Client: What is the target?

Consultant: A DUF6795 domain-containing protein from Gammaproteobacteria, possibly just one domain of it. Its largely helical site offers exposed leucines beside a tryptophan and charged residues. All structures and binding changes here are computed predictions, not observations.

Client: The target sequence is MDRDRSLGLKRTRAVCLSLALVSEGVFAMGPMYLFSAVDGVVTRRGKPLPGCRVERSFFWHWKDERGSESAVTDAGGRFAFAEIARSSLLGSLLPHEPMVEQTILIHHDGRSCRAWTFDKRNYDKNGELQGRSISLRCDLDAALARDSEVCLCAQSAL

The starting minibinder is GERTKAILFLVARALLELAGREGFERFYREQRAKYESERFRRLAQEYLEAVVDNDEERAKRVYERMTPYEQFDYMKFFDDVVDAVMAAQ

Backbone model:
């Protein structure tokens, strides 16, 4: 009597664990990249511009999650941000439209401009640029001279 | 679709096994309380009752009574329940 009920519970748990293992396999195989790694360089008049505060932020619609972080450009005008990845069981198992709003701002001398603005509609690593890493070269001449809200940034070719 | 309904129920049963009835119901109620829509909260409660009773057909019918917007909200809600249960393990 108790043996049969205990065996039934163990079989139910084994079935649930087997299905969870399949789900965990999908779950474990597929982190969701909300913002791929970024590297960049900030220049002014073609020369490295150290000391800029670069702010990276995102809004992940599926979880209503927002985040931001800052870096300061080094002596070579360089900055970098690590990739941001998350996991979600139902987000992985069920169809939903991926949507992460991404922004990078460069702050200098009391002013700021947008270096990156993108609606990421996939969770792929480097899926913003179809597999290419995000590598930005931003010159602040125009933004500083004309008080533009947009930085002149080129994605590094090749 | 039929796959969505099957996955939701299967995951709900797995969470019930993992956390036990009282634990699962507590996490479920905590997430449910974040929603202001009385209709949504009632549908979520009915779904929970079907899960506890192991009644997949009743759970499917509850889900089918949700509007497409409510179904999307339910999936997000339930993923938060998953997160809460898993974090407690």
């Amino acid at each position: 009597m108790d043996r049969d009920r205990s065996l039934g519970l163990k079989r139910t748990r084994a079935v649930c664990l087997s299905l969870a293992l399949v789900s965990e396999g999908v779950f474990a195989m597929g982190p969701m990249y909300l913002f791929s790694a970024v590297d960049g360089v900030v220049t002014r008049r073609g020369k490295p511009l150290p000391g800029c505060r670069v702010e990276r932020s995102f809004f992940w619609h599926w979880k209503d999650e927002r985040g931001s972080e800052s870096a300061v450009t080094d002596a070579g005008g360089r900055f970098a941000f690590a990739e941001i990845a998350r996991s979600s069981l139902l987000g992985s198992l069920l169809p939903h439209e991926p949507m992460v709003e991404q922004t990078i701002l460069i702050h200098h001398d009391g002013r700021s401009c947008r270096a990156w603005t993108f609606d990421k509609r996939n969770y792929d690593k480097n899926g913003e640029l179809q597999g290419r890493s995000i590598s930005l070269r931003c010159d602040l001449d125009a933004a500083l001279a004309r008080d533009s809200e947009v930085c002149l940034c080129a994605q590094s070719a090749l | 679709g039929e796959r969505t309904k099957a996955i939701l129920f299967l995951v709900a049963r797995a969470l019930l096994e993992l956390a036990g009835r009282e634990g699962f119901e507590r996490f479920y109620r905590e997430q449910r309380a974040k929603y202001e829509s009385e209709r949504f909260r009632r549908l979520a409660q009915e779904y929970l009752e079907a899960v506890v009773d192991n009644d997949e057909e009743r759970a499917k019918r509850v889900y089918e009574r949700m509007t497409p917007y409510e179904q999307f909200d339910y999936m997000k809600f339930f993923d938060d329940v998953v997160d809460a249960v898993m974090a407690a393990q």

Round one changes binder phenylalanine 72 to histidine and lysine 76 to arginine. Both touch target Trp62; the lysine also bonds to target Asp64 and the His61 backbone. Favourable or unfavourable?

Consultant: Strongly unfavourable, by prediction. Both still touch Trp62, but Arg76 lacks the lysine's salt bridge and hydrogen bond, a plausible cost.

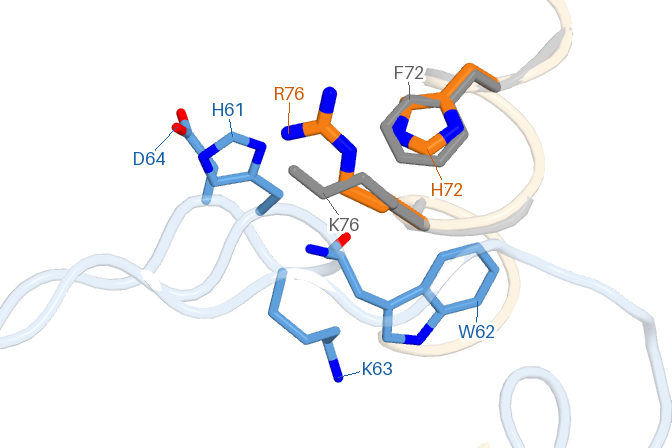
Phenylalanine 72 to histidine and lysine 76 to arginine near Trp62 and Asp64, with old side chains gray, new ones orange and target residues blue. Throughout, dashed lines are the polar contacts of just the one model drawn; the discussion ignores those that don't recur across predictions.

Client: Next, isoleucine 7 to alanine and valine 11 to tyrosine. Ile7 rests on target Leu93 and Leu94; Val11 grazes nearby leucines. Bad news?

Consultant: Yes, predicted binding suffers badly, with no reliable pose. Alanine may give up nonpolar contact, while tyrosine may crowd the leucines.

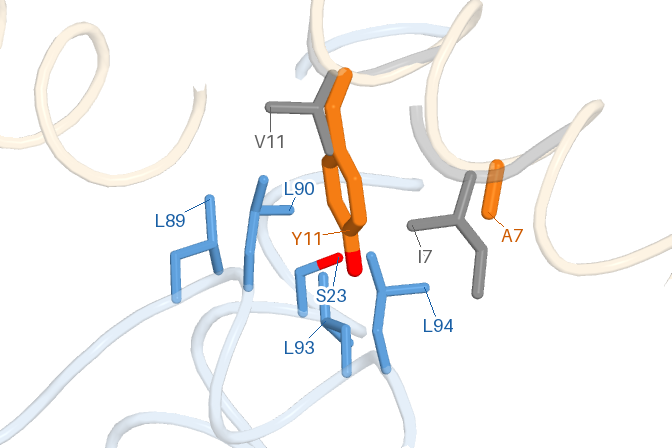
Isoleucine 7 to alanine and valine 11 to tyrosine, overlaid near target Leu90, Leu93 and Leu94.

Client: Take leucine 8 to glutamate and aspartate 83 to tryptophan. Leu8 touches target Leu94; Asp83 pairs with target Lys63. Is binding unchanged?

Consultant: No, it drops sharply in the model, and placement becomes uncertain. Charge beside a leucine and a forfeited salt bridge could both hurt.

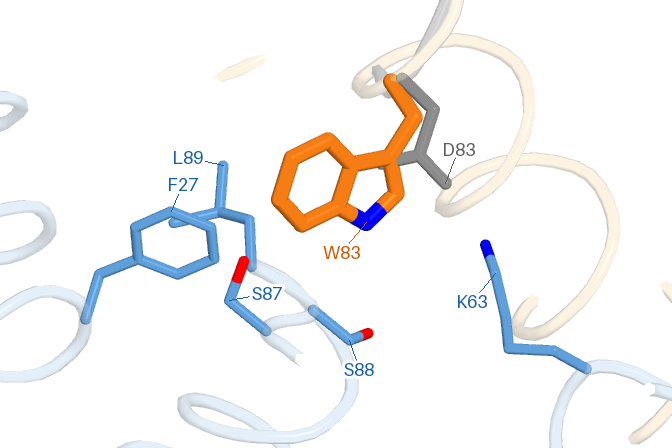
Aspartate 83 to tryptophan, overlaid near target Lys63 and Leu89.

Client: Consider phenylalanine 72 to methionine, against target Trp62, and aspartate 80 to asparagine, at a salt bridge with target Lys63. Tighter than the parent?

Consultant: Yes, predicted tighter, so this becomes the parent. Met72 keeps its contact and Asn80 hydrogen-bonds to Lys63. Binder Glu17 and Met86 gain target Thr12 and Leu19, respectively, suggesting better seating.

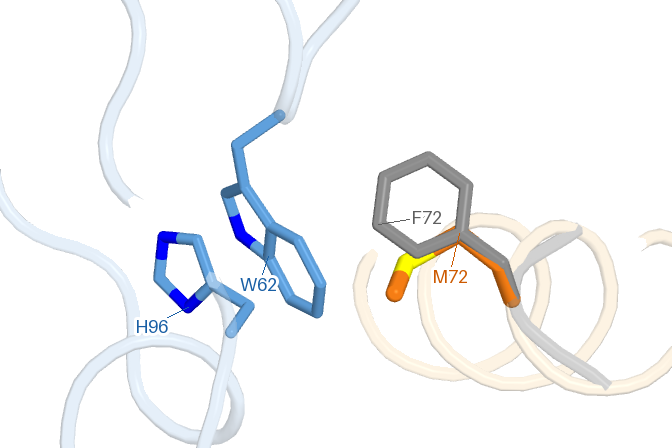
Phenylalanine 72 to methionine beside target Trp62 and His96.

Client: Now arginine 13 to glutamine and aspartate 79 to threonine. Arg13 brushes target Thr12; Asp79 bonds to target Trp62, Lys63, Ser88 and the Leu90 backbone. True or false: this costs binding.

Consultant: True, a large predicted loss, without a dependable pose. Threonine probably cannot sustain the carboxylate's network.

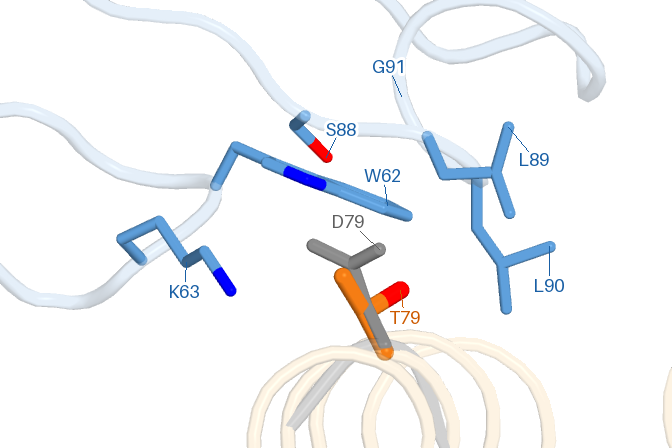
Aspartate 79 to threonine, overlaid among target Trp62, Lys63 and Ser88.

Client: Give me a call on phenylalanine 78 to leucine, against target Leu90, with aspartate 79 to serine, in that network.

Consultant: Cut; modelled binding is far worse. The binder shifts, moving Leu78 onto target Leu94. Ser79 bonds to target Trp62 and Lys63 but loses the salt bridge and the Ser88 and Leu90 links, which likely anchor the helix.

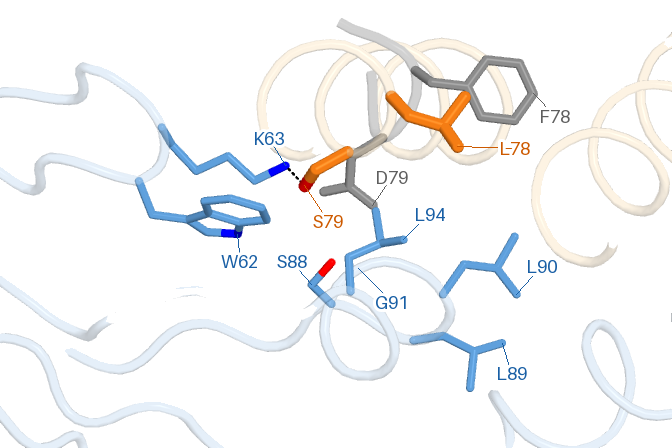
Phenylalanine 78 to leucine and aspartate 79 to serine near target Lys63, Leu90 and Leu94.

Client: Try glutamine 45 to glutamate, with no steady contact, and methionine 72 to leucine, against target Trp62. Favourable or unfavourable?

Consultant: Favourable in the prediction, and both carry forward. Glu45 stays off the target and Leu72 only skims Trp62, so contacts don't explain the gain.

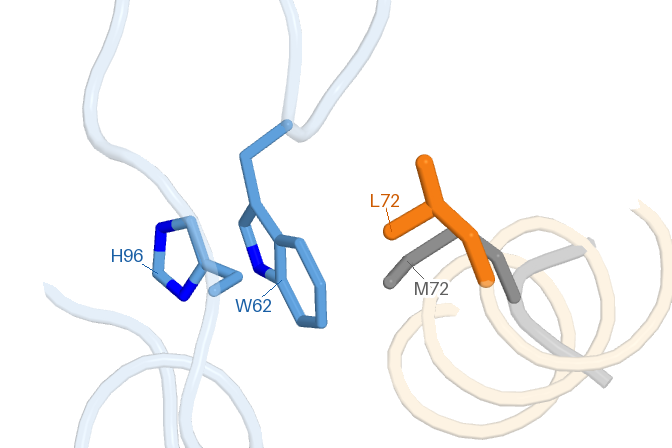
Methionine 72 to leucine beside target Trp62 and His96.

Client: Is leucine 10 to valine with glutamate 17 to alanine bad news? Leu10 has no steady partner; Glu17 touches target Thr12.

Consultant: No, the prediction is about neutral, and the parent stays. Val10 remains unengaged and Ala17 meets target Val15, perhaps an even trade.

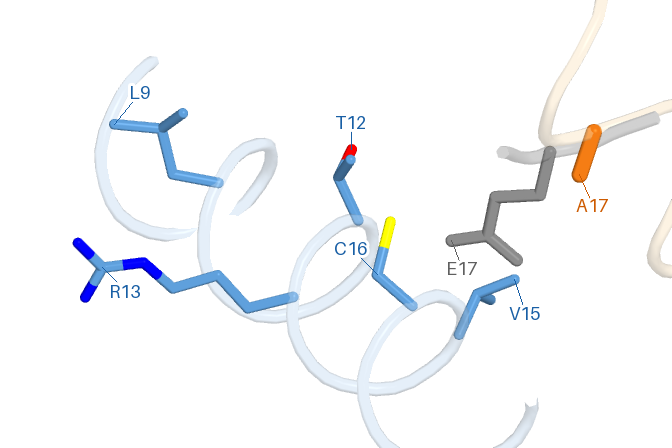
Glutamate 17 to alanine near target Thr12 and Val15.

Client: Do methionine 75 to phenylalanine and lysine 76 to arginine leave binding unchanged? Met75 bridges target Trp62 and Leu94; Lys76 holds target His61, Trp62 and Asp64.

Consultant: No, predicted binding plunges, and no trustworthy pose emerges. A rigid ring may fit poorly, and arginine may again miss lysine's bonds.

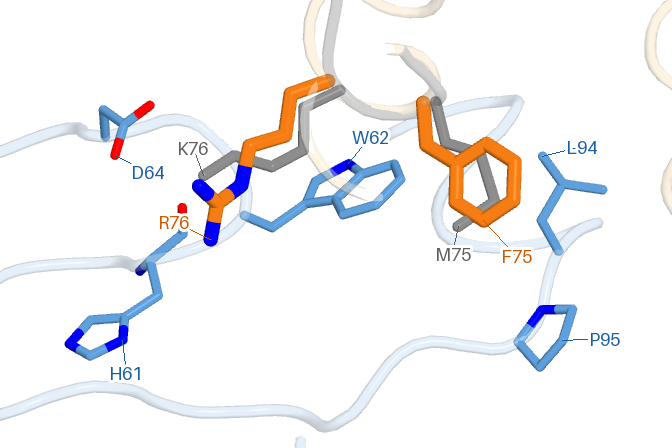
Methionine 75 to phenylalanine and lysine 76 to arginine, overlaid near target Trp62, Asp64 and Leu94.

Client: Combine arginine 3 to glutamate, leucine 10 to valine, tyrosine 69 to arginine and phenylalanine 78 to leucine. Only Phe78 has a steady partner, target Leu90. Tighter than the parent?

Consultant: Yes, modelled as tighter, making a new parent. Val10 meets target Arg11 and Val15, Leu78 keeps Leu90, and binder Asp79 regains the target Leu89 backbone. Glu3 and Arg69 stay unengaged. No single change earns the credit, but tolerating Leu78 suggests Ser79 was round six's problem.

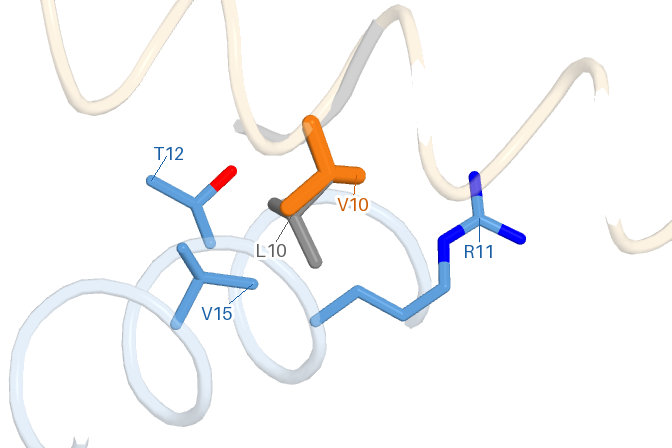
Leucine 10 to valine beside target Arg11 and Val15.

Client: Then leucine 8 to lysine, against target Leu94, and aspartate 79 to arginine, in the network around target Lys63. True or false: binding suffers.

Consultant: True, severely in the model, with no credible placement. Arg79 presumably repels Lys63, and Lys8 brings charge to a greasy patch.

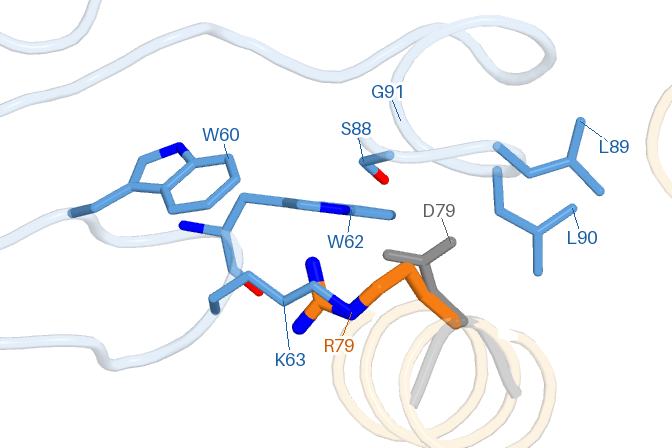
Aspartate 79 to arginine, overlaid near target Trp62, Lys63 and Ser88.

Client: Your call on isoleucine 7 to methionine, leucine 18 to tryptophan, lysine 76 to arginine and asparagine 80 to histidine? In order, they touch target Leu93 and Leu94; Leu19, faintly; His61, Trp62 and Asp64; and Lys63.

Consultant: Cut; expected binding falls steeply. Met7 keeps its partners, Trp18 spreads to target Ser23, and His80 bonds to the Lys63 backbone. Arg76 again misses His61 and Asp64, possibly outweighing the added packing.

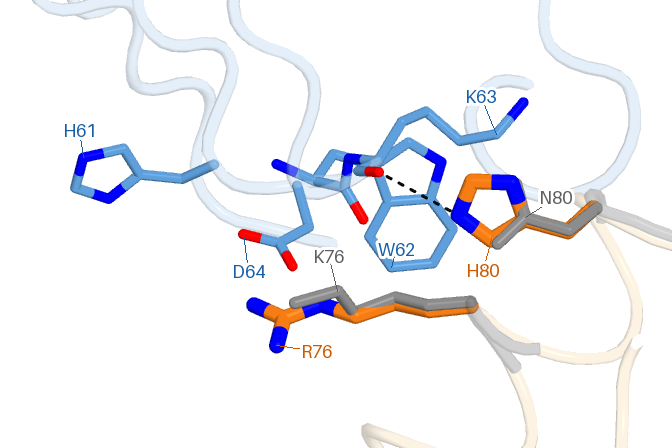
Lysine 76 to arginine and asparagine 80 to histidine near target His61, Lys63 and Asp64.

Client: Take threonine 4 to asparagine, isoleucine 7 to valine, methionine 75 to arginine and aspartate 79 to leucine. Thr4, Ile7 and Met75 surround target Leu94; Asp79 holds its network. Favourable or unfavourable?

Consultant: Very unfavourable, as computed. The binder docks differently, with Asn4 and Arg75 on target Pro95 and Val7 reaching target Phe27. Leu79 packs but cannot make aspartate's bonds, which may release the pose.

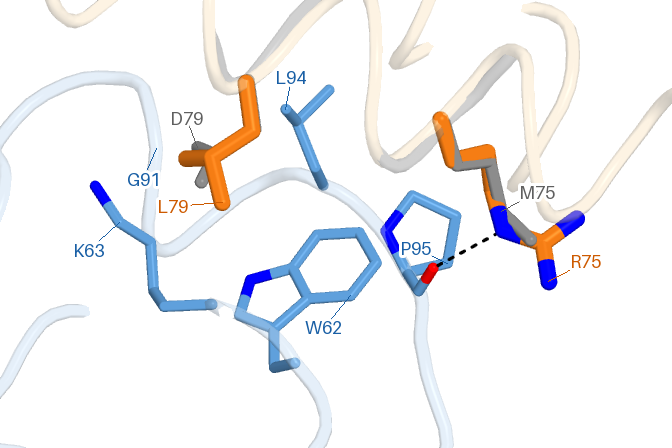
Methionine 75 to arginine and aspartate 79 to leucine near target Trp62, Lys63 and Pro95.

Client: How about isoleucine 7 to valine, glutamate 17 to proline, methionine 75 to glutamate and lysine 76 to proline? Ile7 and Met75 share target Leu94, Glu17 grazes target Thr12, and Lys76 bonds to target His61 and Asp64. Bad news?

Consultant: Yes, predicted binding is much weaker. Val7 and Glu75 keep their partners, but the pose shifts, Pro17 disengages and Pro76 retains only target Trp62. The prolines probably also strain their helices.

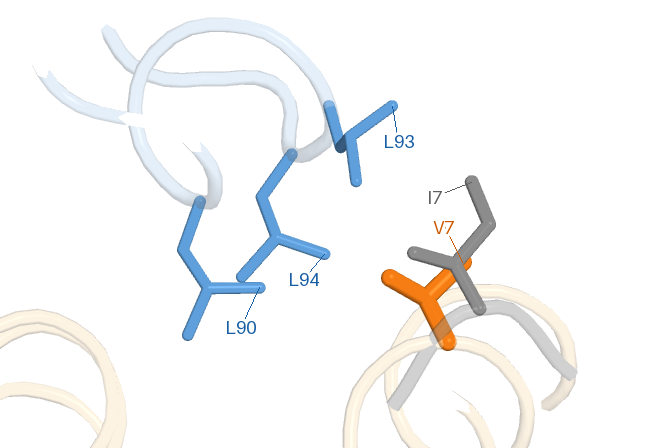
Isoleucine 7 to valine near target Leu93 and Leu94.

Client: Next come alanine 6 to aspartate, glutamate 56 to tryptophan, methionine 75 to histidine and asparagine 80 to glutamate. Ala6 brushes target Arg11, Glu56 pairs with it, Met75 spans target Trp62 and Leu94, and Asn80 bonds to target Lys63. Is binding unchanged?

Consultant: No, modelled binding falls a long way. Asp6 and Glu80 make no steady contact, Trp56 merely leans on Arg11, and His75 loses Trp62. These losses likely add up.

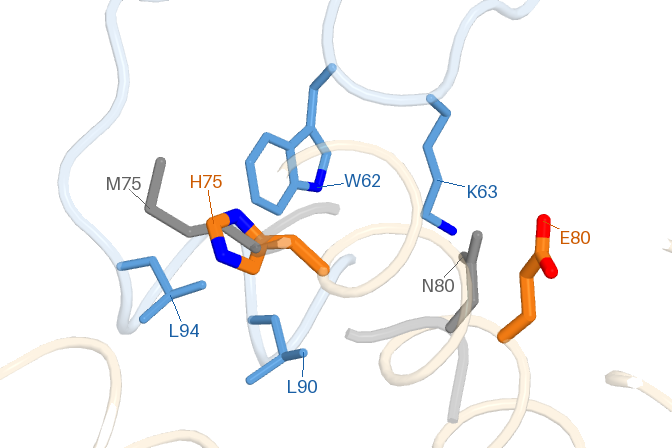
Methionine 75 to histidine and asparagine 80 to glutamate near target Trp62, Lys63 and Leu94.

Client: Consider leucine 8 to tyrosine, against target Leu94, and alanine 14 to isoleucine, against target Val15. Tighter than the parent?

Consultant: No, far less tight by prediction. Tyr8 adds target Leu90 and Ile14 adds target Leu19, but the binder shifts, pulling its Ile7 off target Leu93 and its Val11 off Leu90. The bulk may pry the helix away.

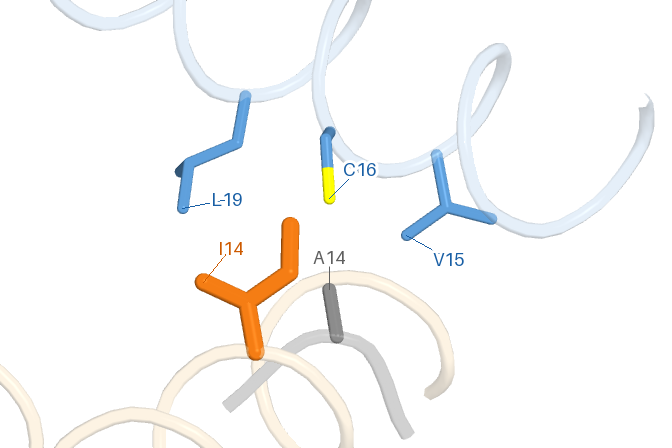
Alanine 14 to isoleucine near target Val15 and Leu19.

Client: Which design comes out best?

Consultant: Round ten's, predicted to bind far better than the start, with a confidently modelled interface. It carries Glu3, Val10, Glu45, Arg69, Leu72, Leu78 and Asn80: GEETKAILFVVARALLELAGREGFERFYREQRAKYESERFRRLAEEYLEAVVDNDEERAKRVYERMTPREQLDYMKFLDNVVDAVMAAQ

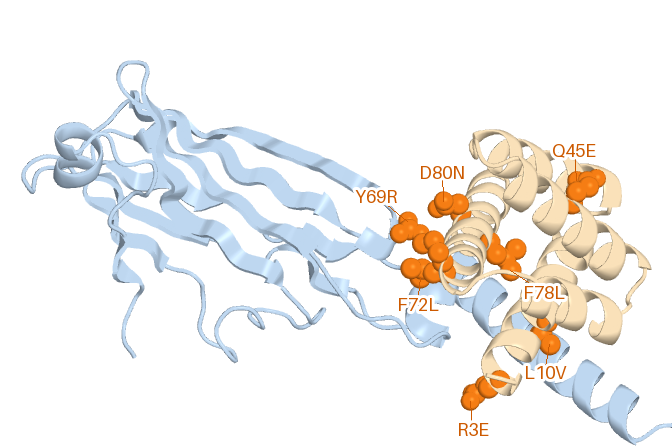
The final complex, target pale blue and binder pale orange, with side chains differing from the start as orange spheres.

Client: What does this target want from a binder?

Consultant: The predictions favor a polar anchor beside snug nonpolar packing, though grouped changes leave individual roles inferred. Binder Asp79 supplies a short carboxylate for target Trp62, Lys63, Ser88 and the Leu89 and Leu90 backbone. Binder Lys76 reaches target His61 and Asp64. Binder Asn80 and Asp83 support target Lys63, and binder Glu56 pairs with target Arg11.

The target's leucine patch suits moderate, mostly aliphatic side chains: binder Thr4, Ile7, Leu8, Val11, Leu78 and Val82, with flexible Met75 bridging to target Trp62. Binder Val10 and Ala14 cover target Val15, and binder Met86 meets target Leu19. Position 72 needs no aromatic ring.

The predictions argue against replacing binder Asp79, Lys76 or Met75, putting charges or bulky rings against the leucine patch, and placing prolines within helices. Extra contact seems a poor trade when it displaces the anchors.